Researcher: The target is a phage tail assembly chaperone protein, or possibly one domain of it.

Target sequence: MPIAYTWQFDSLDVFPTYQTVTDAVESMHWRLTADDGLGHQAQAYGEQKTGPIDVNDFIPYDDLTLADVQGWCETQMGPDLDAVKAVLVGQINEQISPTVVSLPPPW

Starting minibinder, 92 residues: MQYGVVETPRGELFIFEAPPDPSFSDLVRILEEELPEDVFRALRESPNGFPGKGVFEFPDPEEALRYAERRSPRVRLSRRFRRALRRARRRR

Here is the predicted structure of the unmutated complex.
Amino acid sequence: MPIAYTWQFDSLDVFPTYQTVTDAVESMHWRLTADDGLGHQAQAYGEQKTGPIDVNDFIPYDDLTLADVQGWCETQMGPDLDAVKAVLVGQINEQISPTVVSLPPPW
Amino acid sequence: MQYGVVETPRGELFIFEAPPDPSFSDLVRILEEELPEDVFRALRESPNGFPGKGVFEFPDPEEALRYAERRSPRVRLSRRFRRALRRARRRR
Repeated sequence: MPIAYTWQFDSLDVFPTYQTVTDAVESMHWRLTADDGLGHQAQAYGEQKTGPIDVNDFIPYDDLTLADVQGWCETQMGPDLDAVKAVLVGQINEQISPTVVSLPPPW
Repeated sequence: MQYGVVETPRGELFIFEAPPDPSFSDLVRILEEELPEDVFRALRESPNGFPGKGVFEFPDPEEALRYAERRSPRVRLSRRFRRALRRARRRR
């Protein structure tokens, strides 16, 4: 079964005033959950800065959607996103086939 | 509780104890208390955001430790994590 990835954003940090716009997102507090659909999950989280803010291509805060913020976050993470996903897959694989297991004493 | 692994600017892996999915302010407080000041400041000033490339969350302290040791010869443990690991090992 393919791994499903789910983004969540706990909060967004904004500049209340930035050049000509209000509440411009400066950073995104992200969480990414990997789920194999078979009972195994792994999660990572952090803060990702939005990078340069283009006031001429601006979405008012109240109009932002999850898809907008996710797109910004993924773009700004760049190759780091693939690295995060690889670690999450590795965590799920360890759950499926642990390299170390504990056994009770035989007595 | 959960166990987070973060990469420091020097390429060390640091393992700490935190509630699941901590708020950003709680994460800042936890890492400020547990990391050396120079390391914490470097993470705080990361151009990508705090803490650097993110925190990988583990439900089991042994799993967090195995992950970190496979990826780096330089692994540092918070005091709270060391305590949690000792507790987990006593129960086995």

Where does the binder sit?

Modeller: It lies along the target strand from Gln43 to Lys49, near Trp30 and Arg31, and against the target helix carrying Val84, Val87 and Gln91. All structures and outcomes here are computed predictions, untested by experiment.

Researcher: In the first round, is binding preserved, improved, or reduced following D21E and F56W in the binder?

Modeller: Reduced, by prediction, so the start remains the current lead. Binder loop position 21 rests against target Arg31 either way. On the binder's strand, Trp56 keeps phenylalanine's contacts with target Ala44, Val84 and Val87 and adds Leu88. These contacts don't explain the decline.

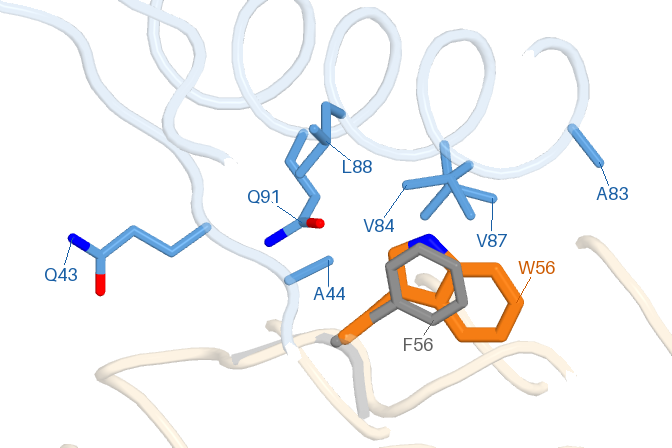
F56W beside target Ala44, Val84, Val87 and Leu88, with the old side chain gray, the new orange and target residues blue. Here and below, any dashes link polar atoms that lie close in one sampled model; the discussion ignores those that don't recur across predictions.

Researcher: Might the F56R, Y67H variant be expected to bind more poorly?

Modeller: Yes, much poorer binding is expected, with no reliable placement. Binder Phe56 and helical Tyr67 both touch target Val87 in the current lead. Charge probably suits that nonpolar patch badly, though the histidine may contribute.

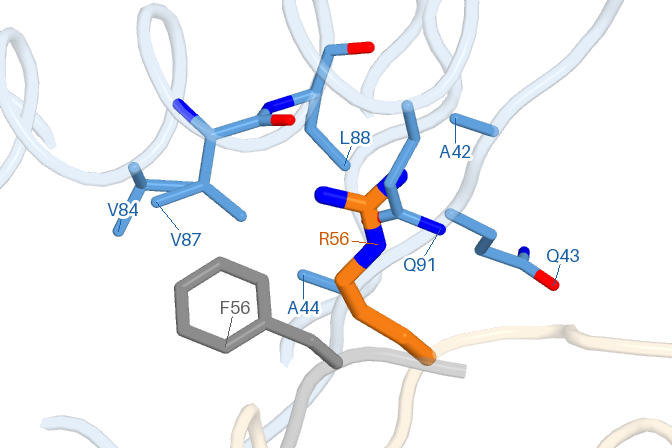
F56R overlaid on the earlier pose, near target Ala44, Val84 and Val87.

Researcher: Identify the impact of G49K and G54I on binding strength.

Modeller: Predicted strength decreases sharply, and the binder's position becomes uncertain. Both loop glycines skim the target, Gly49 near its Glu47 and Lys49, Gly54 near its Trp30. Large side chains may crowd the surface or strain the loop.

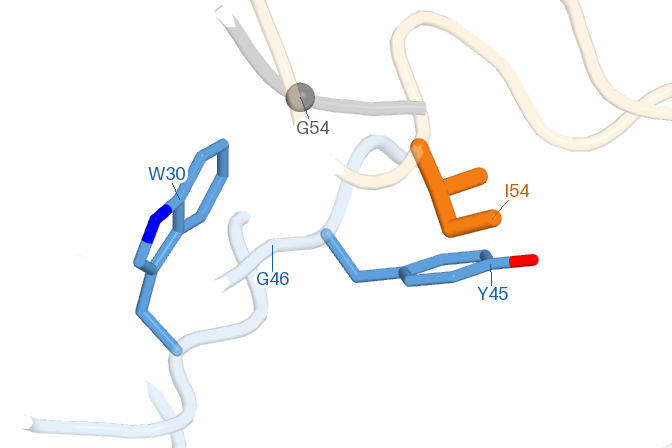
G54I overlaid on the earlier pose, near target Trp30, Tyr45 and Gly46.

Researcher: True or false: E57I with F58Y strengthens binding.

Modeller: True, modelled binding improves, and both substitutions carry forward. On the binder's strand, Ile57 keeps the backbone hydrogen bonds to target Gln43 and Gln91, and now packs against Gln43 as well as Tyr45. Tyr58 meets Gln91 as phenylalanine does. Binder Pro22 and Phe24 gain backbone hydrogen bonds, while Asn48 loses one. Isoleucine's preference for strands may help, but neither change is isolated.

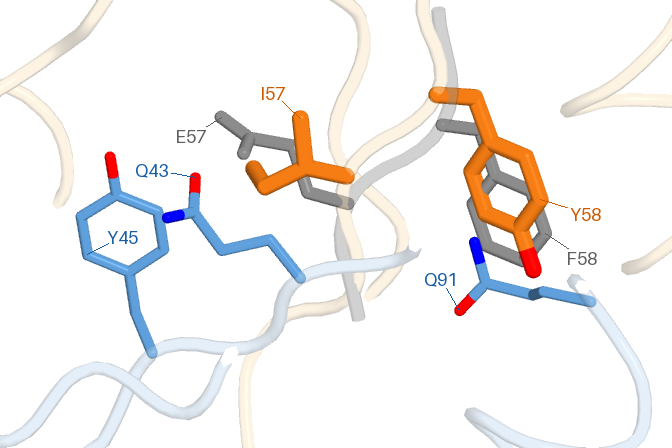
E57I and F58Y beside target Gln43, Tyr45 and Gln91.

Researcher: What happens to binding if we go with S23E and L27Y?

Modeller: It is predicted to get much weaker. Binder loop residue 23 loses its light touch on target Asp10, Arg31 and Tyr45. Helical Tyr27 still meets Tyr45, but binder Pro22 loses that contact. The bigger ring may displace the loop, or Asp10 may repel the glutamate.

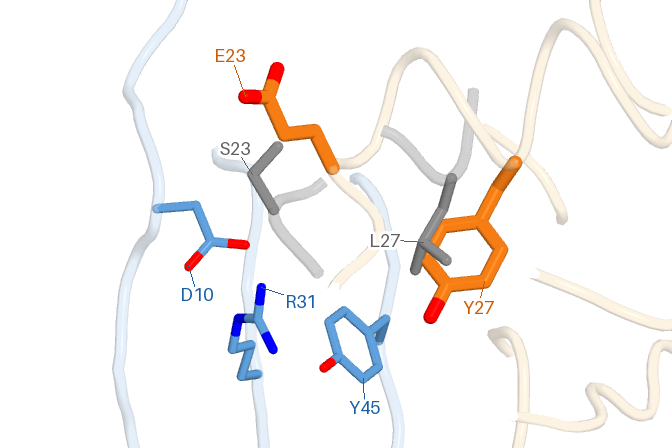
S23E and L27Y beside target Asp10, Arg31 and Tyr45.

Researcher: Is binding preserved, improved, or reduced following F24L and F56Y?

Modeller: Greatly reduced, in the prediction. In the binder's first helix, Leu24 keeps target His29, Gly46 and Glu47 but loses both packing and a backbone hydrogen bond with Asp10. Tyr56 retains its partners, though its hydroxyl may be unwelcome among them.

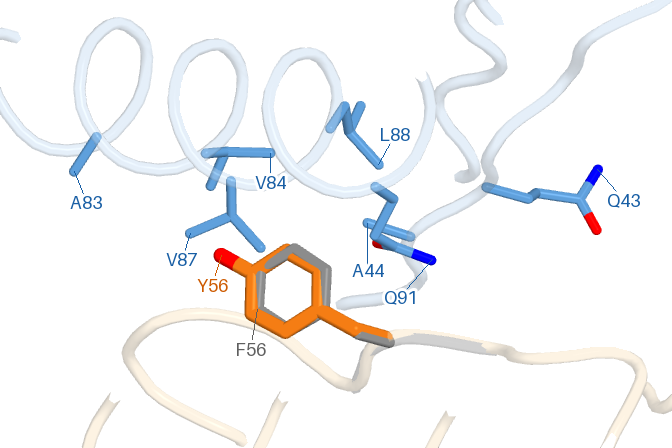
F56Y beside target Ala44, Val84, Val87 and Leu88.

Researcher: Might F56Y paired with N48E bind more poorly?

Modeller: Yes, poorer binding is expected. Binder loop residue Asn48 brushes target Glu47, Gln48 and Lys49, whereas Glu48 brushes only Gln48. Tyr56 again keeps its contacts. Two losses cast suspicion on that tyrosine, but it never appears alone.

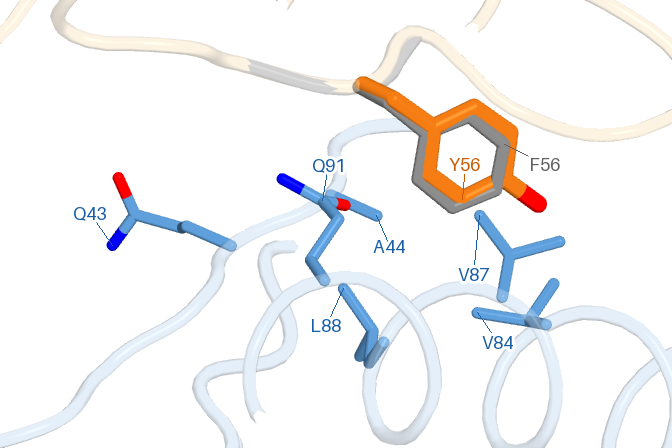
F56Y beside target Ala44, Val84, Val87 and Gln91.

Researcher: Identify the impact of I57F and Y58F on binding strength.

Modeller: Computed strength decreases greatly. Binder residue 58 still rests on target Gln91, but Phe57 loses the packing and backbone pairing with target Gln43, and binder Pro22 lets go of target Tyr45. A ring at 57 may be too bulky for the paired strands.

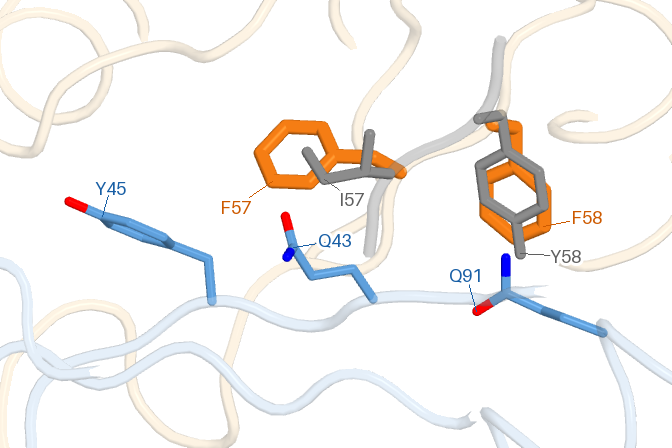
I57F and Y58F beside target Gln43, Tyr45 and Gln91.

Researcher: True or false: F50D with I57L strengthens binding.

Modeller: False; predicted binding gets weaker. Binder loop residue Phe50 lies against target Glu47 and pairs with its backbone; Asp50 does neither, perhaps through charge repulsion. Leu57 keeps its backbone bonds but stops packing against target Gln43.

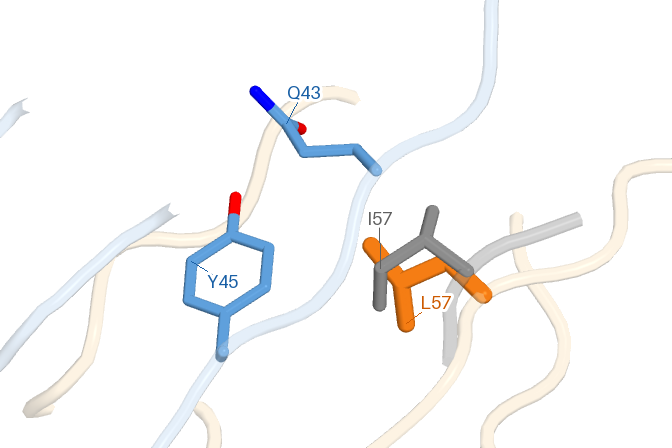
I57L beside target Gln43 and Tyr45.

Researcher: What happens if we go with G54W and I57H?

Modeller: Modelled binding gets far weaker, and no dependable pose emerges. Tryptophan may not fit beside target Trp30, and histidine may be a poor replacement for isoleucine against target Gln43 and Tyr45.

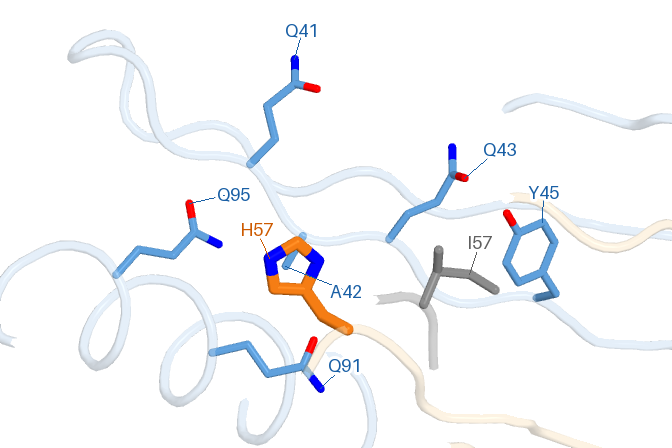
I57H beside target Gln43, Tyr45 and Gln91.

Researcher: Is binding preserved, improved, or reduced following S23T and V55I?

Modeller: Improved, by prediction, and both join the current lead. Binder Thr23 grazes target Asp10, Arg31 and Tyr45 as serine does, and strand residue Ile55 keeps valine's backbone pairing with Tyr45. The unchanged contacts leave the gain unexplained.

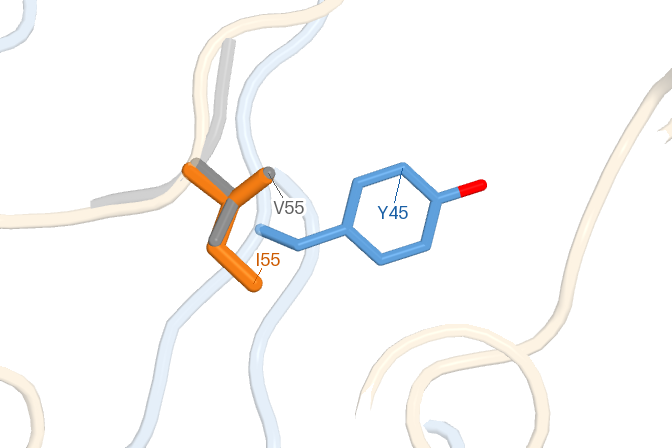
V55I beside target Tyr45.

Researcher: Might the L27R, K53E variant bind more poorly?

Modeller: Yes, far poorer binding is expected, with no trustworthy placement. Arginine puts charge where binder Leu27 meets target Tyr45. Binder loop residue Lys53 lies near target Asp80, which could repel a glutamate.

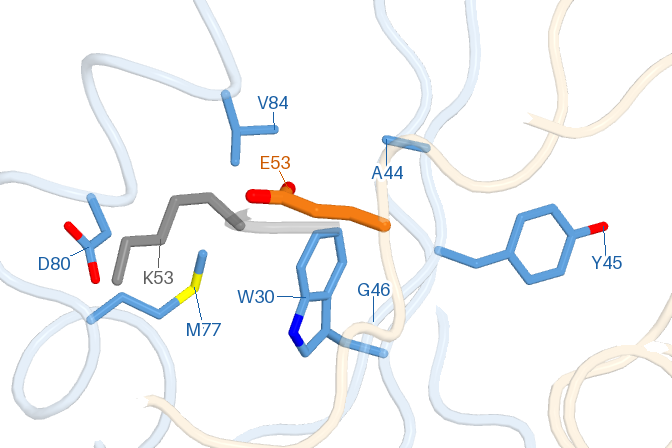
K53E overlaid on the earlier pose, near target Trp30, Asp80 and Val84.

Researcher: Identify the impact of I57G and Y58D on binding strength.

Modeller: Predicted strength falls steeply, leaving the pose unresolved. These substitutions remove the side chains lying against target Gln43, Tyr45 and Gln91. Glycine and aspartate also favor strands poorly, so the backbone pairing may suffer.

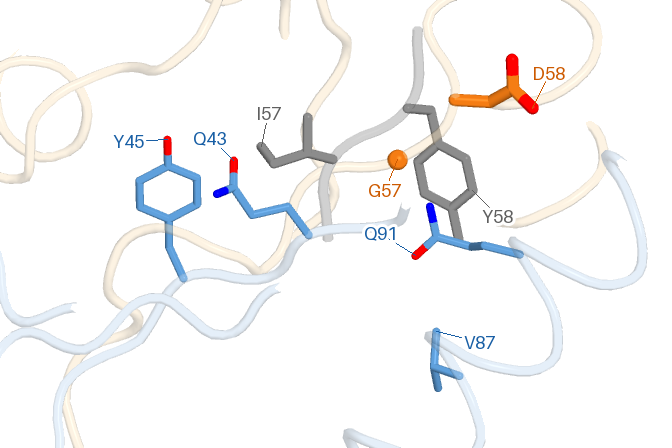
I57G and Y58D overlaid on the earlier pose, near target Gln43, Tyr45 and Gln91.

Researcher: True or false: L27F with K53Y strengthens binding.

Modeller: False; computed binding gets much weaker. Binder Tyr53 settles against target Asp80 and Phe27 still meets target Tyr45, but binder Pro22 loses its packing on Tyr45, as does Ile57 on target Gln43. This echoes the L27Y round, suggesting that a ring at 27 crowds its neighbors.

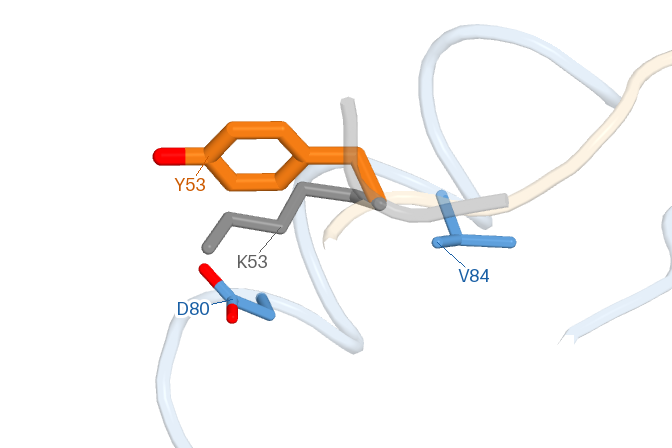
K53Y beside target Asp80 and Val84.

Researcher: What happens if we go with P22H and F56D?

Modeller: Binding is predicted to get far weaker, with no convincing pose. Aspartate would bring charge to target Ala44, Val84 and Val87, while losing proline may loosen the binder loop that bonds to target Arg31 and Tyr45.

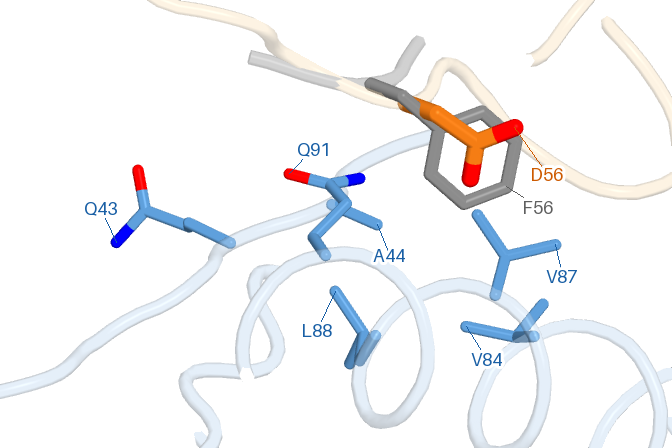
F56D beside target Ala44, Val84 and Val87.

Researcher: Is binding preserved, improved, or reduced following V39T and G54A?

Modeller: Improved, as modelled, and both are kept. Position 39, in the binder's second helix, has no stable target contact either way. Ala54 now packs against target Trp30, which glycine only grazes. Binder Asn48 regains its backbone bond with target Lys49, and binder Arg70 its links to target Glu94 and Thr99. A methyl plausibly fills a space too small for isoleucine or tryptophan, though Thr39 may contribute.

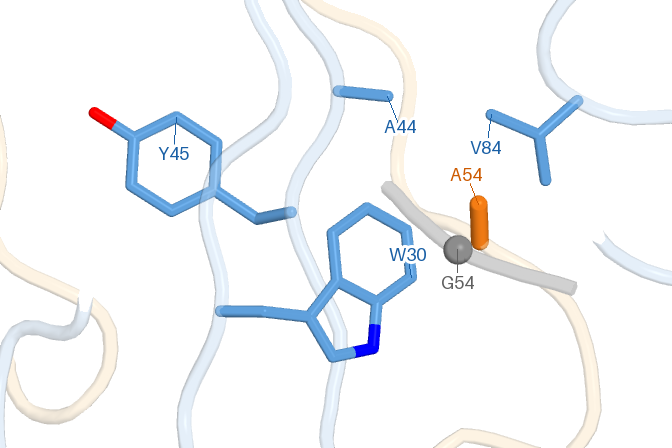
G54A beside target Trp30, Ala44, Tyr45 and Val84.

Researcher: Which design is best overall?

Modeller: The one carrying S23T, V39T, G54A, V55I, E57I and F58Y. It is predicted to bind far better than the start, with a confidently modelled interface.

Final sequence: MQYGVVETPRGELFIFEAPPDPTFSDLVRILEEELPEDTFRALRESPNGFPGKAIFIYPDPEEALRYAERRSPRVRLSRRFRRALRRARRRR

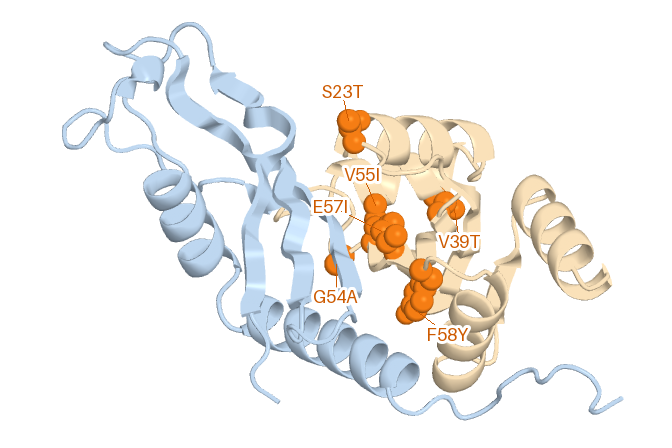
The final complex, with the target pale blue, the binder pale orange and side chains that differ from the start as orange spheres.

Researcher: What does this target want from a binder?

Modeller: The predictions favor backbone pairing along the target strand: binder residues 48, 50, 55 and 57 with target Lys49, Glu47, Tyr45 and Gln43, respectively. Side-chain preferences are inferences, since every round changes a pair. In the binder, they point to phenylalanine at 56 for the nonpolar patch, isoleucine at 55 and 57, an aromatic at 58, and a small alanine at 54 against target Trp30. Binder Pro22 and Leu27 cover target Tyr45, Phe24 and Phe50 cover target Glu47, and Arg66 and Arg70 form salt bridges with target Glu94.

The predictions disfavor charge or larger rings at 56, bulk at 54, rings or charge at 27, rings or glycine at 57, and aspartate at 50 or 58.